The target is an addiction module antitoxin from Campylobacterales: MLDIYYENSFKADYKKLVKQGFDIDLLSTAIEYLINKIELPKKYKNHSLTGSFKGYFDCHLKPDCVLIYKIENNTLYLVRIGSHSNLFKSYK

The starting binder is a nanobody: EVQLVESGGGLVQAGGSLRLSCAASGFTGSISITDWYRQAPGKQRVVVASIANFGLIRYSNSVKGRFTISRDNAKNTVYLQMNSLKPEDTAVYYCAAQVRLSSGRTQTYWGQGTQVTVSS

This is the structural model for those sequences.
């Protein structure tokens, strides 16, 4: 079972989503797969990222909500959460 | 320097309920995550519920829907409400607090544990 680390960017994203009424169970379910080293179901469209996000993964909690994470040193790092366009706009 | 004291364990019949408490003292304002772990005889200690200071709550699949973690900030206490208990829930339950030190590193503090025994 992995340790978990919430990056400050993730905490800020999370607070924003809670204000918008995001279903937190979607996030918690994905975290349980990841923290237990269980392959995410196909519907999550989990894949590795490239470019400035090399080493990170993107999974879809729902069509317009992605979780950005990485796993390193037996630790699950939660990096960002939100709409794909919003999360990637500022970095391009 | 955080001290954690668990209470509320005991013997209960299957289908019953217990509420565990984890009272924190010391530098509690720096606690970032509080977890409930359990350790069954001969097994590894595993997390069953987690609450972060920013509000995110998680449960293991084995307890989801039956257990509820909550926090009372005024009392510096985290609770684990355990409903629909099964013999498989029999374990020593520990609370653990992750604290961010001034150095930027994370330190984990552990309570002494409280025994929960669920009889059939």

The site spans a target strand carrying Ile4, Tyr5 and Tyr6, and helical surfaces carrying Phe10, Lys11, Tyr14, Leu27, Ser28, Ile31 and Glu32. The starting nanobody meets it mainly through its CDR2 loop. Residues are numbered sequentially along each chain, without an antibody numbering scheme. All structures and binding effects here are computed predictions, not experimental measurements.

## Variant 1: I57V/R58N

Q: Binder Ile57 hydrogen-bonds through its backbone to target Ser28. Binder Arg58 lies against the target's Ile4 and Ile31, hydrogen-bonds to its Tyr6 and forms a salt bridge with its Glu32. What does I57V/R58N do?

A: Predicted affinity decreases relative to the start, which remains the current lead. No reliable binding arrangement emerges. Asparagine lacks arginine's reach and charge, a plausible cause, though valine may contribute.

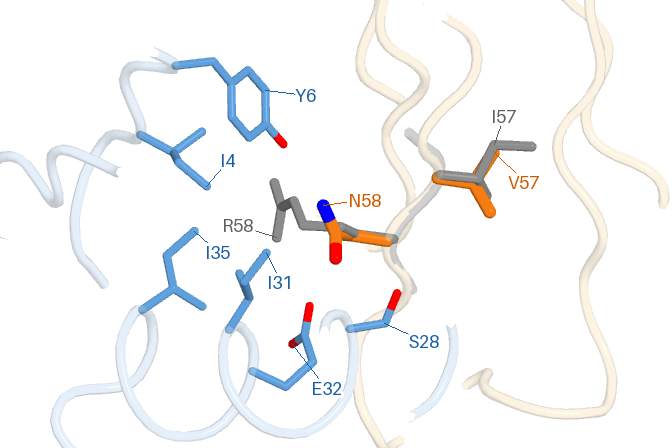
I57V/R58N is laid onto the earlier pose, with old side chains gray, new ones orange, and target residues including Tyr6, Ser28 and Glu32 blue. Dashes in these pictures mark polar contacts in a single prediction; the text goes by what most predictions agree on, which may be fewer bonds.

## Variant 2: L56H

Q: Binder Leu56 nestles among target Tyr6, Tyr14 and Leu27. How does L56H fare?

A: It is a far poorer predicted binder, with no dependable placement. The polar histidine ring probably suits this hydrophobic patch badly.

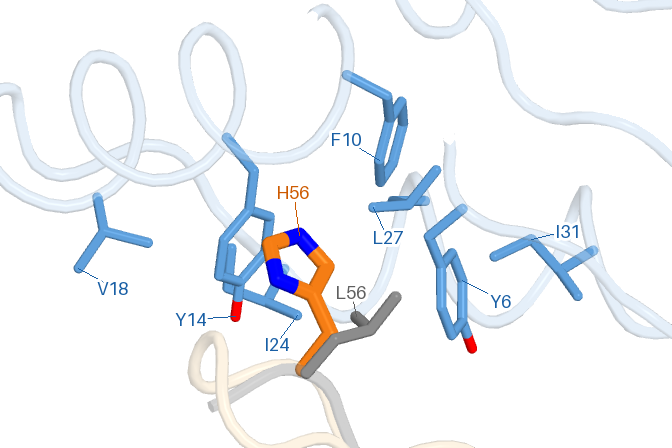
L56H is overlaid on the earlier pose near target Tyr6, Tyr14 and Leu27.

## Variant 3: G55S/R58L

Q: Binder Gly55 grazes target Tyr14, and binder Arg58 pairs with target Glu32. What follows from G55S/R58L?

A: Predicted affinity decreases sharply, and the complex is uncertain. Leucine cannot form the salt bridge, and serine may restrict a loop shape that glycine allows. Either could be responsible.

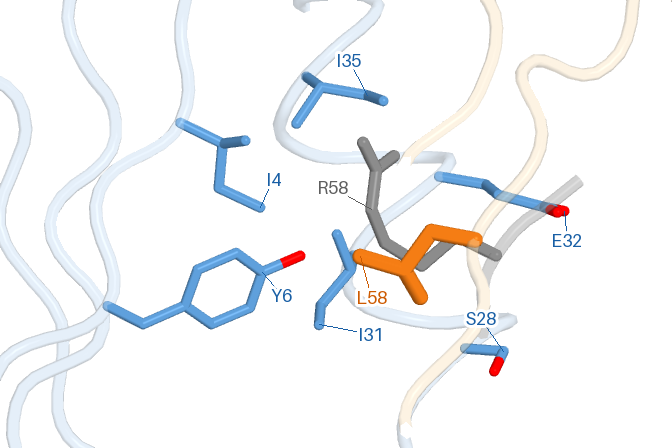
R58L is shown with target Ile4, Tyr6, Ile31 and Glu32.

## Variant 4: F54L/R58Y

Q: Binder Phe54 rests against target Tyr6, Phe10, Lys11 and Tyr14. What if F54L/R58Y replaces both it and the binder's salt-bridging Arg58?

A: The result is a poorer predicted binder whose contacts cannot be assigned. Losing a flat ring, a positive charge or both may explain it.

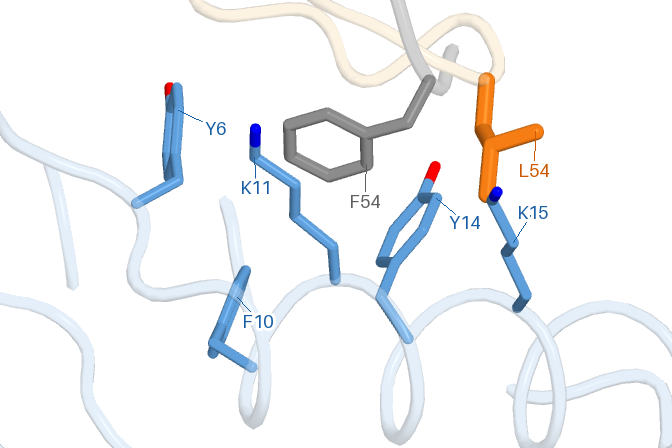
F54L is laid onto the earlier pose beside target Tyr6, Phe10, Lys11 and Tyr14.

## Variant 5: F54W/R58Y

Q: F54W/R58Y changes the same binder positions, now placing a larger ring by target Phe10 and Tyr14. How does it compare with the current lead?

A: Predicted affinity decreases greatly, with no convincing arrangement. The previous variant shares R58Y and loses less, suggesting that bulky tryptophan fits less well than leucine.

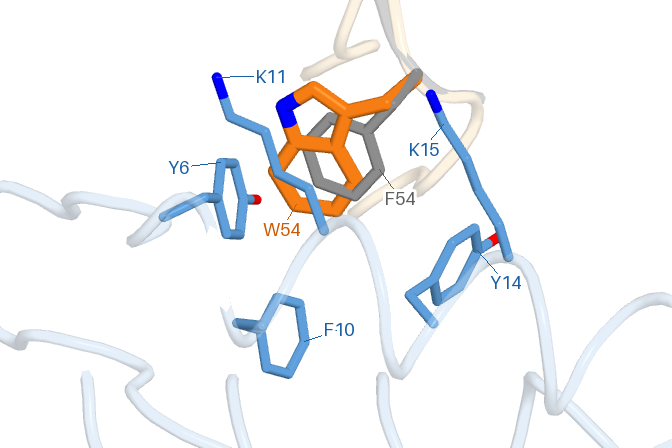
F54W is overlaid on the earlier pose among target Tyr6, Phe10 and Tyr14.

## Variant 6: F54M/R58L

Q: F54M/R58L puts a flexible chain where binder Phe54 meets the target's aromatic rings, and removes the charge facing target Glu32. What happens?

A: This is a much poorer predicted binder, and its placement is unresolved. Hydrophobic character alone apparently cannot replace this pair of residues.

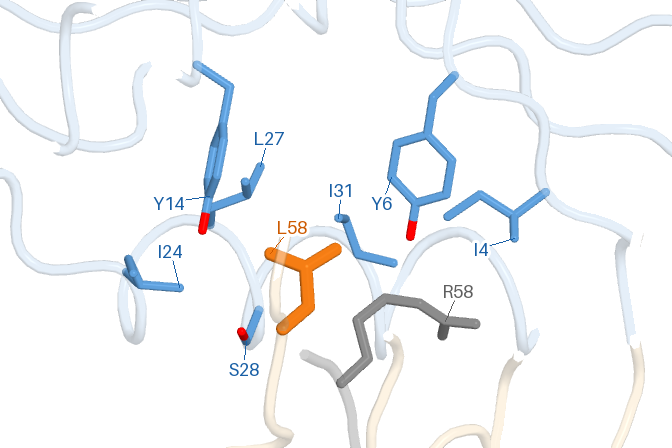
R58L appears with target Tyr6, Leu27, Ser28 and Ile31.

## Variant 7: F54Y/Y59K

Q: F54Y/Y59K adds a hydroxyl to the binder ring beside target Phe10 and replaces binder Tyr59, which brushes target Glu32. Which way does the prediction move?

A: Predicted affinity decreases steeply, leaving no trustworthy contacts. Burying an unpartnered hydroxyl could be costly, although this variant does not separate the substitutions.

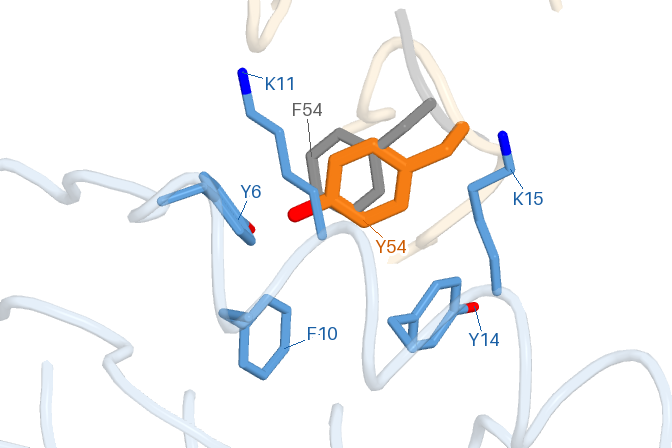
F54Y is shown with target Tyr6, Phe10, Lys11 and Tyr14.

## Variant 8: N53D

Q: Binder Asn53, in CDR2, has no consistent contact with the target. What does N53D do?

A: Predicted affinity increases greatly, and this variant becomes the current lead. Binder Asp53 forms a salt bridge with target Lys11, while binder Thr106 gains contact with target Tyr5. Aspartate is nearly asparagine's shape, so it probably adds charge attraction without disturbing the neighbouring Phe54.

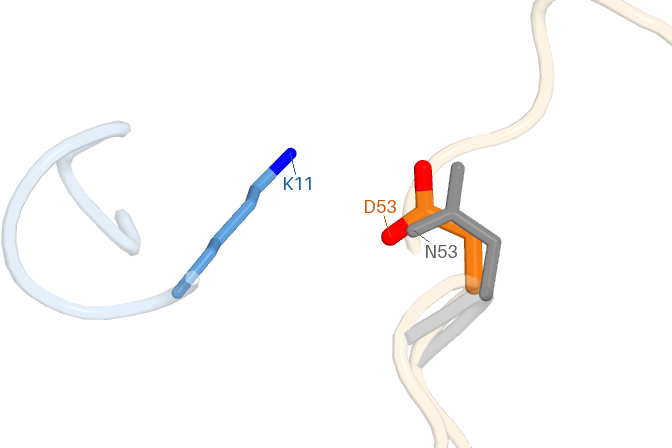
N53D is shown with target Lys11.

## Variant 9: L56Y/T106I

Q: Binder Leu56 touches target Tyr6, Tyr14 and Leu27, while Thr106, in the binder's CDR3, touches target Tyr5. What comes of L56Y/T106I?

A: It is a poorer predicted binder than the current lead. Binder Tyr56 keeps leucine's contacts, reaches target Ile24 and Ile31, and hydrogen-bonds to target Ser28. Binder Ile106 stays against target Tyr5. Binder Lys64 gains a salt bridge to target Asp25, but binder Arg58 loses its hydrogen bond to target Tyr6. These mostly added contacts do not readily explain the decline.

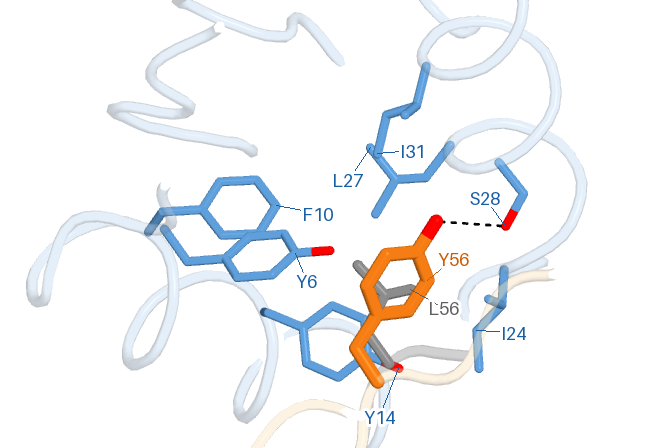
L56Y appears with target Tyr6, Tyr14, Ile24, Ser28 and Ile31.

## Variant 10: F54E

Q: Binder Phe54 touches target Lys11 as well as the nearby aromatic rings. How does an acid fare there, in F54E?

A: Predicted affinity decreases drastically, and no reliable complex emerges. Any attraction to the lysine seems outweighed by lost ring packing and the cost of burying a charge.

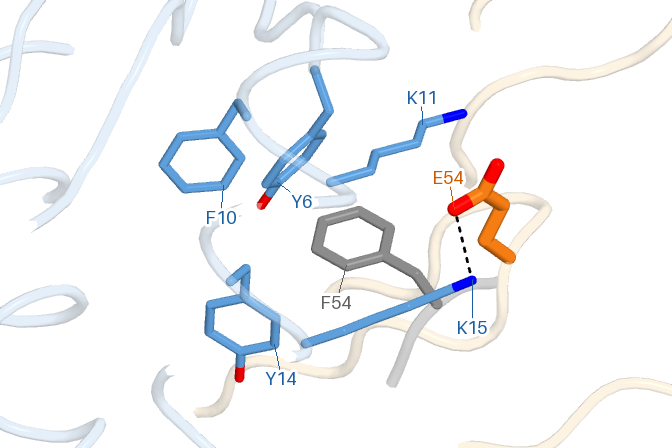
F54E is shown among target Tyr6, Phe10, Lys11 and Tyr14.

## Variant 11: F54Y/T106M

Q: What happens when F54Y/T106M alters both the binder ring beside target Phe10 and the threonine against target Tyr5?

A: A far poorer predicted binder results. It sits differently, with binder Tyr54 against target Asp64, Val66, Gly82, Ser83 and His84, and binder Met106 against target His47. Both F54Y variants fare badly, casting suspicion on the hydroxyl, though neither isolates it.

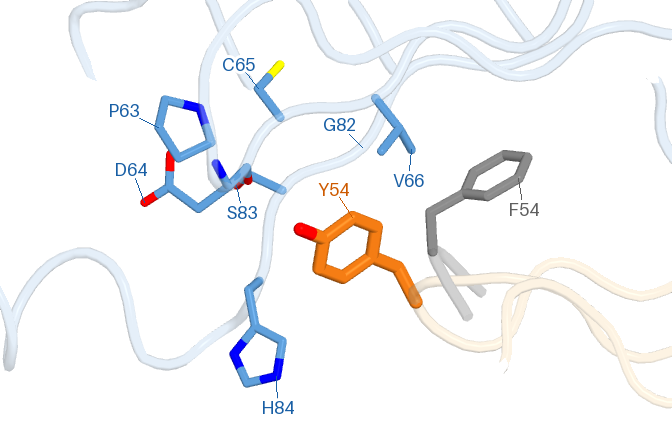
F54Y is shown near target Asp64, Val66 and His84, with the old binder laid onto the new pose.

## Variant 12: S32E/L56Y

Q: Binder Ser32, in CDR1, has no stable target contact, and binder Leu56 lies against target Tyr6, Tyr14 and Leu27. What does S32E/L56Y bring?

A: Predicted affinity increases, and both substitutions join N53D in the current lead. The binder's new Glu32 forms a salt bridge with target Lys11. Binder Tyr56 makes the same contacts as in variant 9, and again binder Lys64 gains its bridge while Arg58 loses its hydrogen bond. Since L56Y appears in both a gain and a loss, the added acid is the likelier benefit, but it is not tested alone.

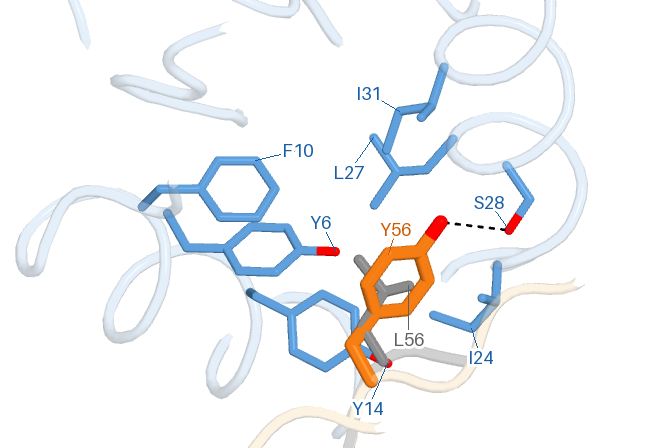
L56Y is shown with target Tyr14, Ile24, Leu27, Ser28 and Ile31.

## Variant 13: T106I

Q: Binder Thr106 still leans on target Tyr5. What does T106I do by itself?

A: Predicted affinity is essentially unchanged, so the current lead keeps threonine. Isoleucine touches the same ring, apparently serving equally well. T106I is therefore hard to blame alone for variant 9, although the backgrounds differ.

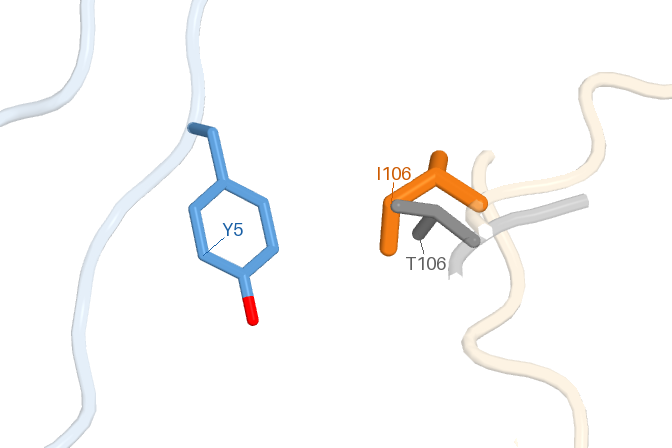
T106I appears beside target Tyr5.

## Variant 14: F54I

Q: F54I puts a branched hydrophobic chain where the binder meets target Tyr6, Phe10, Lys11 and Tyr14. What is the effect?

A: Predicted affinity decreases. The nanobody shifts, and its Ile54 touches target Lys11, Tyr14 and Lys15. Binder Tyr37 gains contacts with target Asp3 and Ile4, but binder Ala52 leaves target Tyr6 and binder Asp53 loses its salt bridge. Isoleucine probably cannot fill the ring's space.

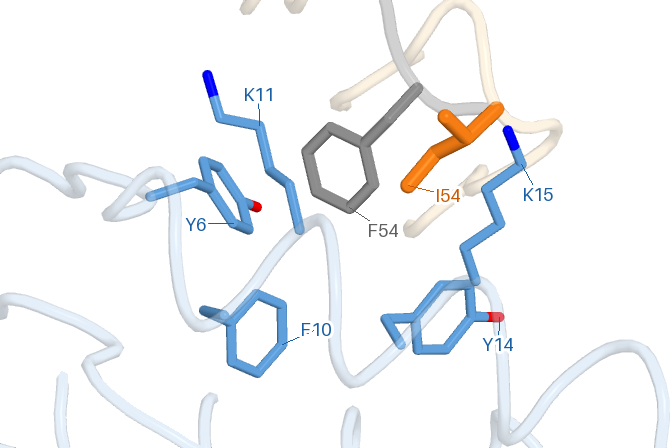
F54I is shown with target Tyr6, Phe10, Lys11, Tyr14 and Lys15.

## Variant 15: F54Q/R100W

Q: Binder Arg100, in CDR3, touches and hydrogen-bonds to target Tyr5, close to the like charge of target Lys11. What if F54Q/R100W replaces it along with the ring facing target Phe10?

A: The variant is a much poorer predicted binder, without a settled placement. Polar glutamine among aromatic rings is a likely cause, though tryptophan may share responsibility.

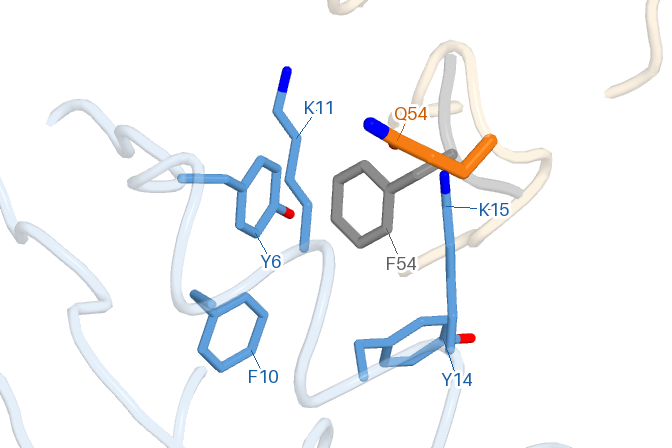
F54Q is laid onto the earlier pose near target Tyr6, Phe10 and Tyr14.

## Variant 16: E32Q/Y56P

Q: Binder Glu32 pairs with target Lys11, and binder Tyr56 spans the hydrophobic patch to target Ser28. How does E32Q/Y56P fare?

A: Predicted affinity decreases severely, and the arrangement is uncertain. Glutamine removes a charge, while proline removes a broad ring and constrains the backbone. Both may matter.

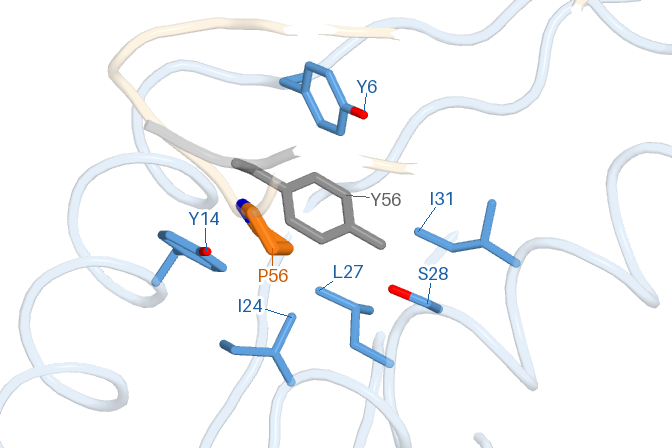
Y56P is overlaid on the earlier pose near target Tyr6, Tyr14, Leu27 and Ser28.

## Variant 17: Q98F

Q: Binder Gln98, in CDR3, only skims target Ile4. What does Q98F change?

A: It gives a poorer predicted binder. Binder Phe98 finds no lasting partner, and binder Val46 loses contact with target Met1. The ring may add bulk without useful packing, but the contacts explain little.

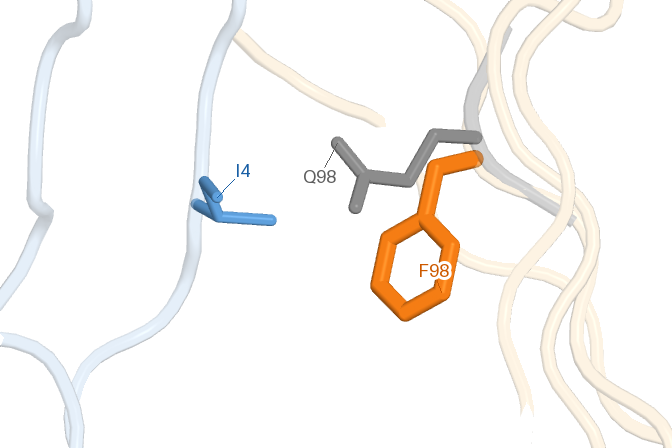
Q98F is shown with target Ile4.

## Variant 18: Y59K/R100Y

Q: Binder Tyr59 brushes target Glu32, while binder Arg100 engages target Tyr5 near Lys11. What follows from Y59K/R100Y?

A: This is a better predicted binder and becomes the current lead. Binder Tyr100 rests on target Tyr5 and hydrogen-bonds to the backbone of target Tyr6, while binder Lys59 has no regular partner. The binder's Ile33 and Arg105 gain contact with target Ile4 and Asn73 respectively, its Thr106 hydrogen-bonds to target Asp3, and its Val46 leaves target Met1. Ring packing and reduced repulsion near target Lys11 plausibly help, though neither substitution is isolated.

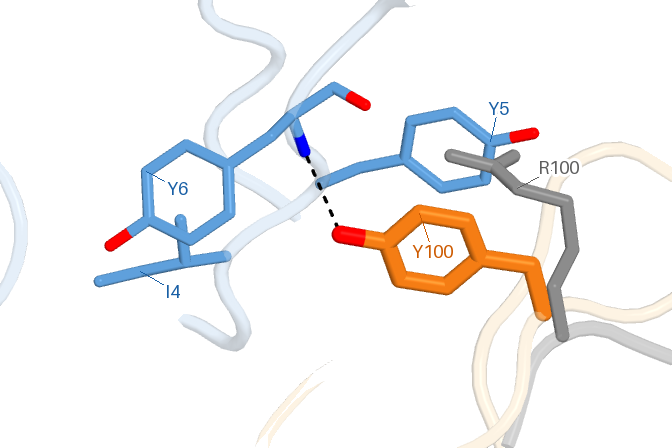
R100Y appears with target Ile4, Tyr5 and Tyr6, with the old binder laid onto the new pose.

## Variant 19: F54L/T106I

Q: Binder Phe54 still meets the target's aromatic cluster, and binder Thr106 now bonds to target Asp3. What does F54L/T106I do?

A: Predicted affinity decreases sharply, with no dependable complex. Leucine probably fills the ring's space poorly, and isoleucine cannot make the hydrogen bond, so T106I may no longer be neutral.

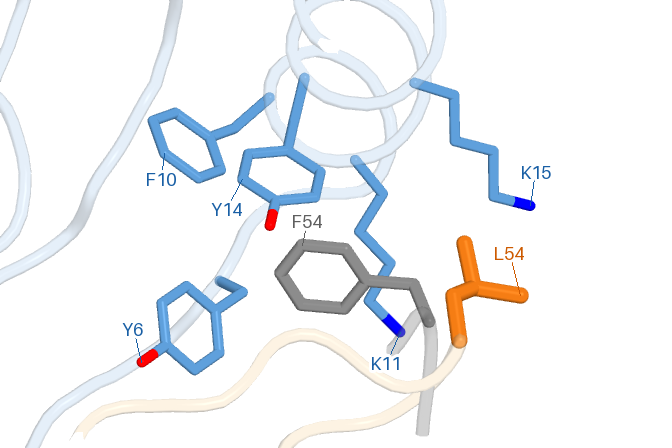
F54L is overlaid on the earlier pose beside target Tyr6, Phe10, Lys11 and Tyr14.

## What the predictions favor

The best design is variant 18, a far better predicted binder than the start, carrying S32E/N53D/L56Y/Y59K/R100Y: EVQLVESGGGLVQAGGSLRLSCAASGFTGSIEITDWYRQAPGKQRVVVASIADFGYIRKSNSVKGRFTISRDNAKNTVYLQMNSLKPEDTAVYYCAAQVYLSSGRTQTYWGQGTQVTVSS

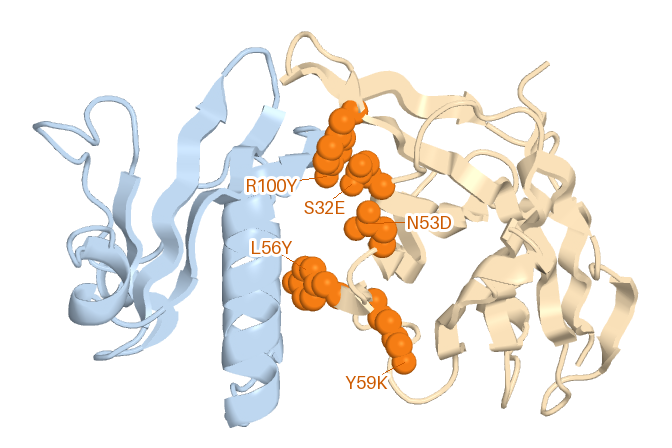
The final complex shows the target pale blue, the binder pale orange, and side chains that differ from the start as orange spheres.

The predictions favor a hydrophobic CDR2 core against target Tyr6, Phe10 and Tyr14. Binder position 54 prefers phenylalanine, since every variant replacing it fares worse. Position 56 accommodates leucine or tyrosine. Binder Arg58 appears worth keeping opposite target Ile31 and Glu32, although it is never changed alone.

Around that core, the predictions favor acids facing target Lys11, most clearly Asp53 and probably the binder's Glu32. An uncharged tyrosine at binder position 100 appears to suit target Tyr5, while the value of binder Lys59 remains unclear. They argue against polar, aliphatic or larger side chains at binder position 54, histidine and probably proline at 56, and phenylalanine at 98.